# Reshaping a nanobody against a DUF433 protein

The target is a DUF433 domain-containing protein from the Terrabacteria group of bacteria. Its site is a set of helices and connecting loops, and the binder is a 115-residue nanobody.

Target sequence: MALTVAPERVPLEPDAHGALRVAGTRIPLDTVIAAFNQGASPEEIALSYPSLELADIYAIIAYYLRHRPTVDAYLEAQDRLAQEARERYGVNETSRQIRERLLARRLAD

Starting nanobody: EVQLVESGGGLVQAGESLRLSCAASGSGFFYREMGWYRQPPGKQREGVAAISAFRSTSYAESVKGRFAISKANAKNTVYLQMNSLRPEDTAVYYCKVVRDDADYWGQGTQVTVSS

Numbering runs sequentially along each chain, without an antibody scheme. At the start, the nanobody's CDR1 lies against target Ala35 and Gln38, and its Glu33 forms a salt bridge with target Arg86. CDR2 follows the helix bearing target Asp79 and Gln83, while the framework meets target Val91 and Asn92.

Every structure and every effect on binding here comes from computation, not experiment. Each mutant is built on, and compared with, the best design so far: the incumbent.

## Y31F + D100F

Y31F + D100F is predicted to bind the target more tightly, and becomes the incumbent. In CDR3, Asp100 hydrogen-bonded to target Thr31, whereas Phe100 settles against target Arg26, Ile27, Pro28 and Tyr49. Proline and tyrosine rings are natural partners for an aromatic side chain. Phe31 in CDR1 keeps the tyrosine's contacts with target Gln38, so Phe100 is the likelier contributor, though neither is tried alone.

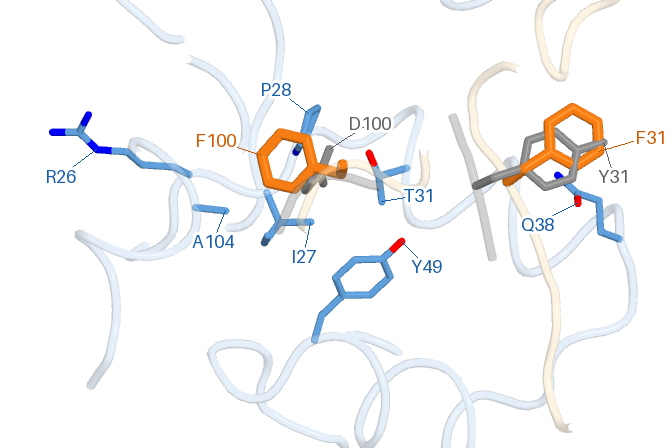
D100F and Y31F near target Pro28, Gln38 and Tyr49, with old side chains in gray, new ones in orange and target residues in blue. Only one of the repeated predictions is pictured each time, with dashes for its possible hydrogen bonds; only those that persist from model to model count as bonds in the text.

## S56N + S58R

The S56N + S58R substitutions reduce predicted affinity. Both CDR2 serines hydrogen-bonded to target Arg86. Asn56 keeps only a bond to target Asp79, Arg58 lies against target Gln83, and the nanobody shifts. Placing a positive charge near Arg86 may be part of the problem.

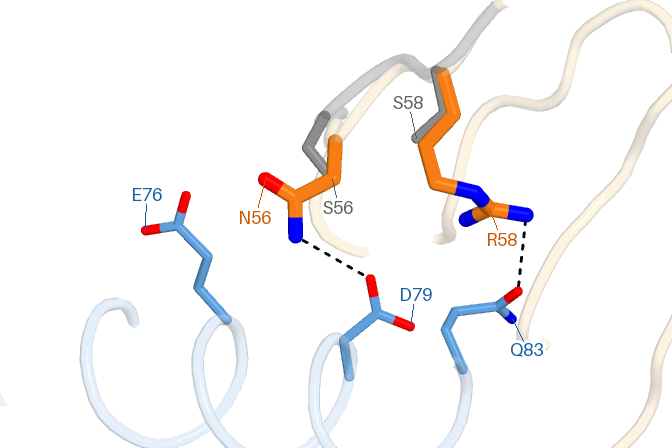
S56N and S58R near target Asp79 and Gln83, with the old binder laid onto the new pose.

## R32L + S58Y

Compared with the incumbent, R32L + S58Y produces tighter modelled binding, and both substitutions are kept. Leu32 in CDR1 gives up a salt bridge to target Asp30 but stays against target Thr31. Tyr58 trades the serine's hydrogen bond for broad contact with target Gln83, Arg86, Glu87 and Val91, a plausible gain in buried surface. Binder Asp103 also picks up a salt bridge to target Arg96.

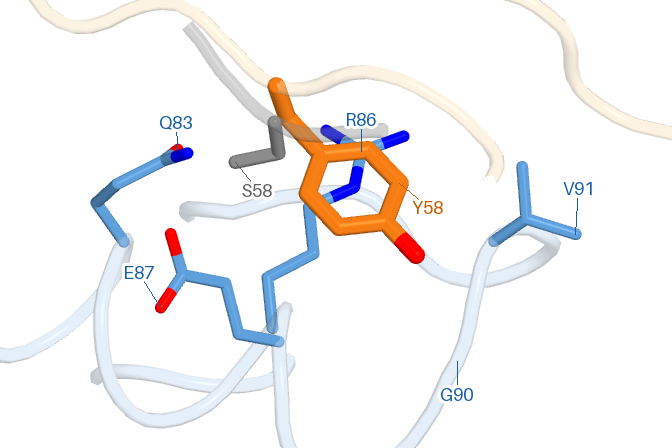
S58Y beside target Gln83, Arg86, Glu87 and Val91.

## Y58S + A102G

With Y58S + A102G, predicted target engagement is reduced. Ser58 recovers its hydrogen bond to target Arg86 but cannot cover the tyrosine's footprint. Position 102 in CDR3 has no lasting contact as either residue, although glycine could loosen the loop.

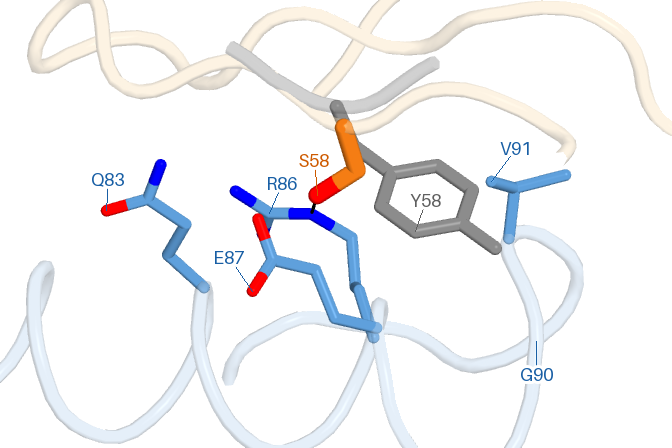
Y58S alongside target Gln83, Arg86 and Val91.

## L32Y + R55N

L32Y + R55N should come out behind the incumbent. Tyr32 replaces leucine's nonpolar contact with target Thr31 with a hydrogen bond, which may be a poor exchange. In CDR2, Arg55 only grazed target Asp79, and Asn55 has no consistent partner. Removing a positive charge near that acid could also cost something.

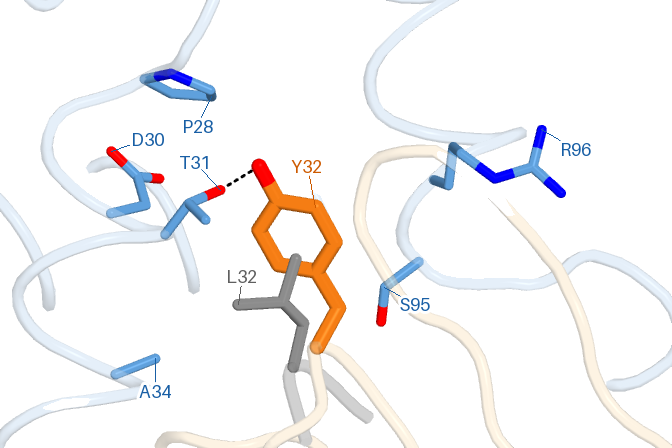
L32Y near target Asp30, Thr31 and Ala34.

## Y58N + V98T

With Y58N + V98T, computed binding goes down. Asn58 merely brushes the target residues that tyrosine covered. Thr98 in CDR3 meets target Thr94 much as valine did, but with a more polar surface. Binder Glu33 also loses its hydrogen bond to the backbone of target Ser95.

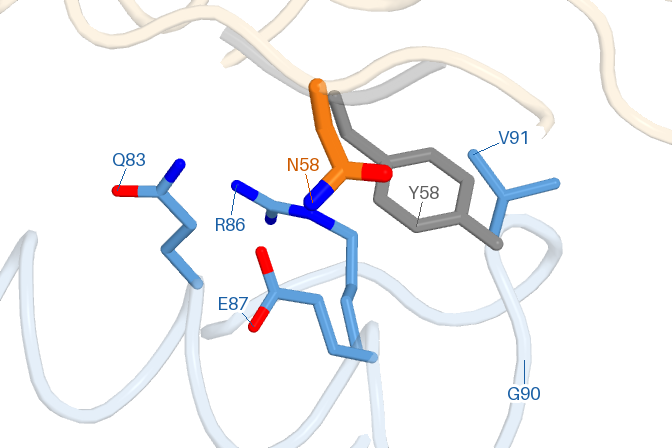
Y58N next to target Gln83, Arg86, Glu87 and Val91.

## S52F + R99Y

S52F + R99Y is predicted to bind much more loosely. In CDR2, Ser52 hydrogen-bonded to target Asp79. Phe52 instead presses a ring against that acid and target Ala82 and Gln83. In CDR3, Tyr99 finds nothing to replace the arginine's bond to target Ser48. The nanobody moves, perhaps to make room for Phe52.

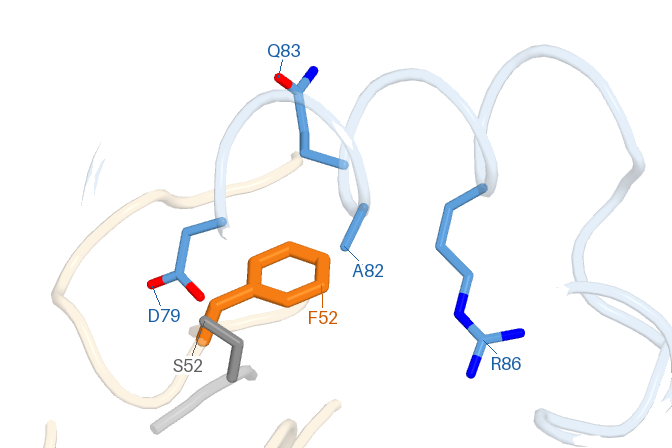
S52F beside target Asp79, Ala82 and Gln83.

## E33R + S56P

The E33R + S56P substitutions sharply reduce predicted affinity, and no reliable bound arrangement emerges. Binder Glu33 paired with target Arg86 and hydrogen-bonded to target Ser95, so arginine here would presumably turn attraction into repulsion. Proline, meanwhile, lacks the hydroxyl that binder Ser56 offered target Asp79.

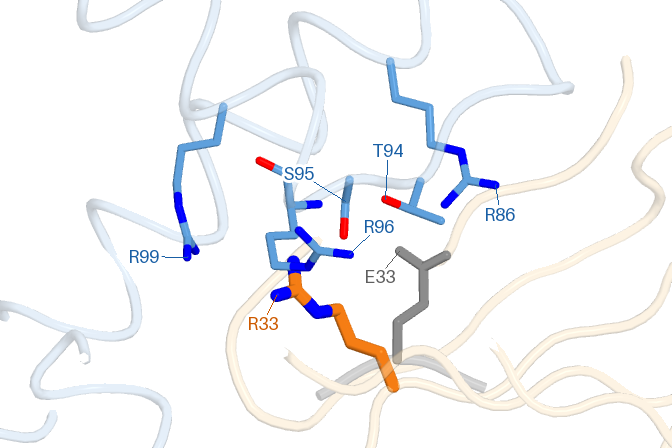
E33R near target Arg86 and Ser95, with the mutant laid onto the earlier design's pose.

## Y58N + R99L

Y58N + R99L produces about equivalent modelled binding, so the incumbent stays. Asn58 again makes only glancing contact, and Leu99 loses the arginine's bond to target Ser48, which the backbone of binder Gly28 now engages. The contacts do not fully explain the tie, but neither binder Tyr58 nor binder Arg99 appears indispensable.

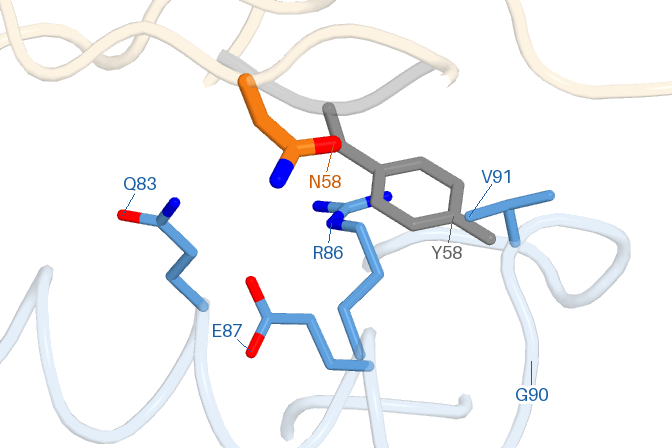
Y58N with target Gln83 and Arg86 nearby.

## F54L + S56N + T57N

Predicted engagement falls steeply with F54L + S56N + T57N, all in CDR2. Phe54 bridged target Asp30 and Ala34 on one side and Leu75 and Asp79 on the other. Leu54 reaches only target Leu75 and Glu76, and Asn56 bonds to Glu76 in place of Asp79. Position 57 has no stable contact before or after. The nanobody shifts, plausibly because leucine cannot span the same gap.

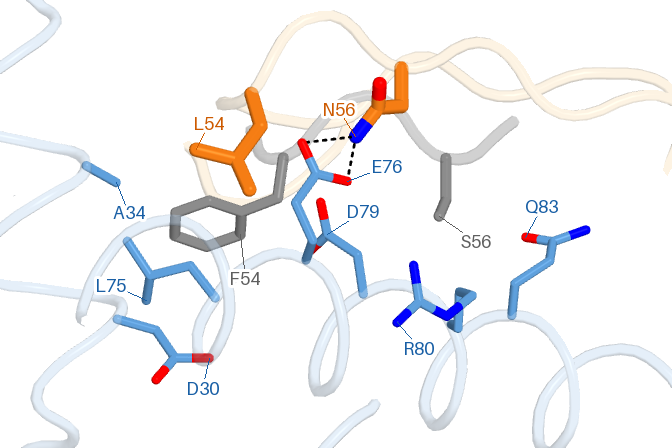
F54L and S56N among target Ala34, Leu75, Glu76 and Asp79.

## S52Y + F100W + D101V

S52Y + F100W + D101V is expected to trail the incumbent. Like phenylalanine, Tyr52 replaces the hydrogen bond to target Asp79 with bulk. Trp100 keeps target Pro28 and Tyr49 but trades Arg26 and Ile27 for side-chain contact with Arg96. Val101 drops the aspartate's contact with target Tyr49. Any of these could contribute.

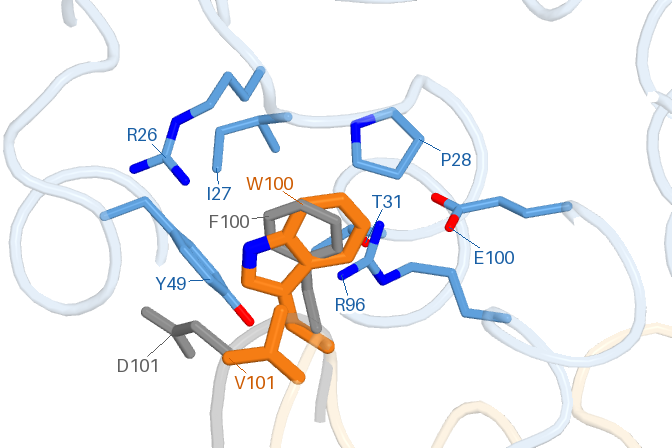
F100W and D101V near target Pro28, Tyr49 and Arg96.

## F30M + Y58H

With F30M + Y58H, computed binding drops a long way. In CDR1, Met30 retains target Ala35 and Tyr49 and reaches Ala40 and Ile45, but leaves Gln38. His58 keeps only target Arg86 from the tyrosine's footprint. A flexible methionine may fill its patch less well than a rigid ring, though histidine could share the blame.

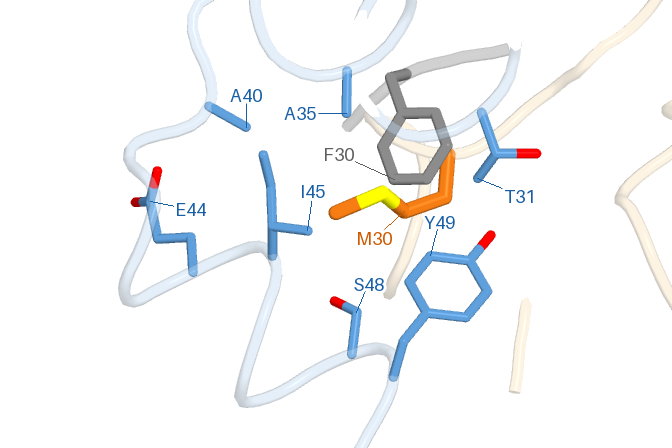
F30M among target Ala35, Ala40, Ile45 and Tyr49.

## A50I + Y58E

A50I + Y58E is predicted to bind far more loosely. Glu58 makes a salt bridge with target Arg86, and Ile50 in CDR2 rests against that same arginine, which alanine scarcely reached. Yet the nanobody shifts, and binder Glu33 loses touch with target Thr94. Crowding around Arg86, already paired with Glu33, may outweigh the new attraction.

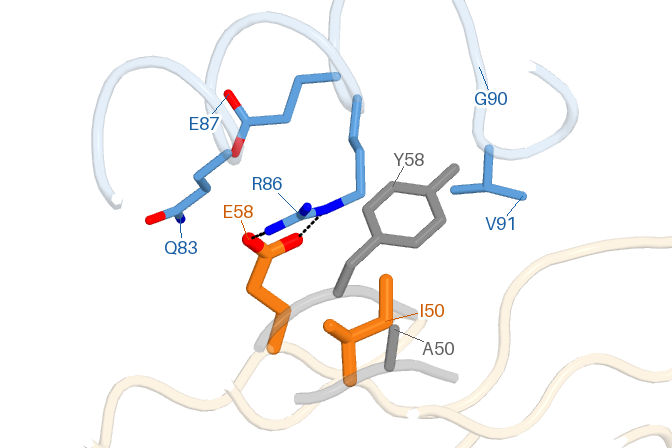
Y58E and A50I around target Gln83, Arg86 and Glu87.

## F31G + S52N

The F31G + S52N substitutions greatly reduce predicted affinity. Gly31 keeps the backbone hydrogen bond to target Gln38 but has no side chain to lay against it. Asn52 still bonds to target Asp79. Binder Phe30 and Leu32 both change contacts, suggesting that glycine unsettles CDR1, although asparagine's extra size may matter too.

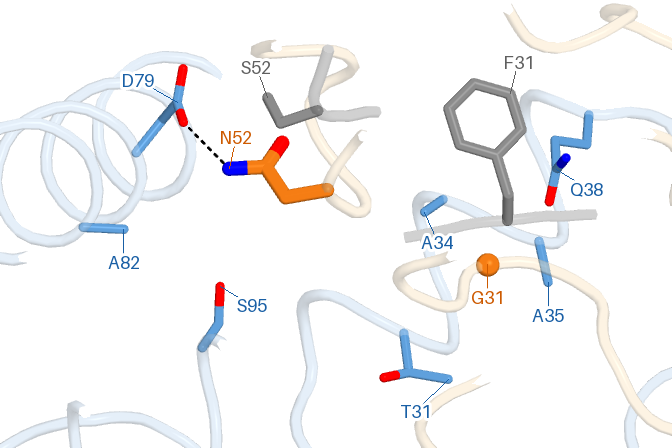
F31G and S52N near target Gln38 and Asp79.

## F31Y + L32K

F31Y + L32K produces much looser modelled binding. Tyr31 preserves the contacts with target Gln38, but Lys32 only skims target Asp30 and Thr31, giving up leucine's close fit. Neighboring binder Glu33 loses its hold on target Thr94 and Ser95. Lysine is the likelier cause, by inference from those changes.

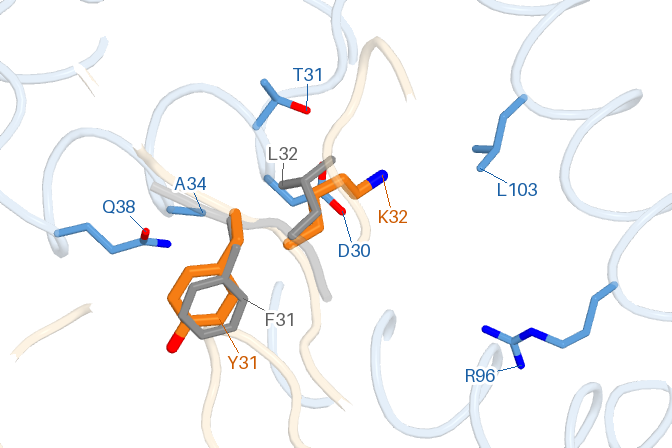
F31Y and L32K beside target Asp30, Thr31 and Gln38.

## F29S + Y58S + K96Y

Predicted engagement improves with F29S + Y58S + K96Y, which becomes the incumbent. At the base of CDR3, Lys96 hardly reached target Thr94, whereas Tyr96 rests against it. Ser58 hydrogen-bonds to target Gln83 and stays against Arg86. Position 29 in CDR1 only grazes target Gln38 either way. Since Y58S was part of a weaker prediction earlier, Tyr96 is an appealing explanation, but it is never isolated.

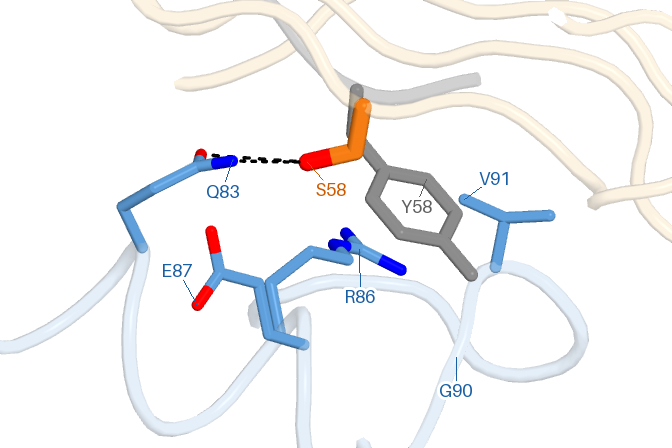
Y58S against the target stretch bearing Gln83, Arg86 and Val91.

## L32F + S56T + Y96W

L32F + S56T + Y96W should fall far behind the incumbent, and its placement on the target is too uncertain to read contacts from. Each substitution enlarges an interface residue: Leu32 at target Thr31, Ser56 at target Asp79 and Tyr96 at target Thr94. Overcrowding is a reasonable guess.

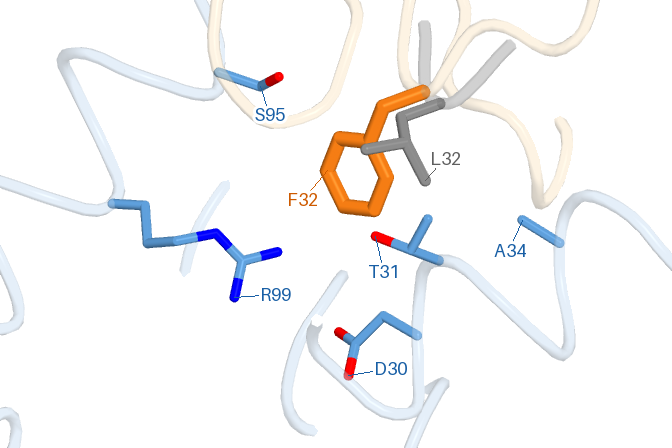
L32F near target Asp30, Thr31 and Ala34.

## What this target wants

The best design carries F29S, Y31F, R32L, K96Y and D100F, with position 58 back to serine. It is predicted to bind far better than the starting nanobody, with a confidently modelled interface.

Final nanobody: EVQLVESGGGLVQAGESLRLSCAASGSGSFFLEMGWYRQPPGKQREGVAAISAFRSTSYAESVKGRFAISKANAKNTVYLQMNSLRPEDTAVYYCYVVRFDADYWGQGTQVTVSS

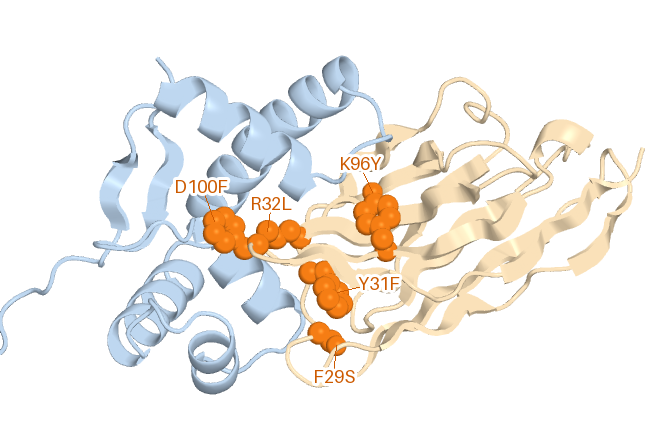
The final complex, with the target in pale blue, the binder in pale orange and side chains that differ from the start as orange spheres.

Because substitutions came in groups, these preferences are inferences. The predictions favor aromatic rings at the main nonpolar contacts: binder Phe30 against target Ala35 and Tyr49, binder Phe54 between target Ala34 and Leu75, binder Phe100 against target Ile27, Pro28 and Tyr49, and binder Tyr96 on target Thr94. They also favor phenylalanine at binder position 31 and leucine at 32, beside target Thr31.

For the polar contacts, they favor binder Glu33 facing target Arg86 and Ser95, binder Asp103 facing target Arg96, and small serines at binder positions 52 and 56 bonding to target Asp79. Binder position 58 accommodates serine or tyrosine, depending on context.

On the binder, the predictions argue against reversing the charge at 33, enlarging 52 or 56, placing a charge at 58, putting glycine at 31, using lysine or an aromatic ring at 32, and giving up the rings at 30 and 54.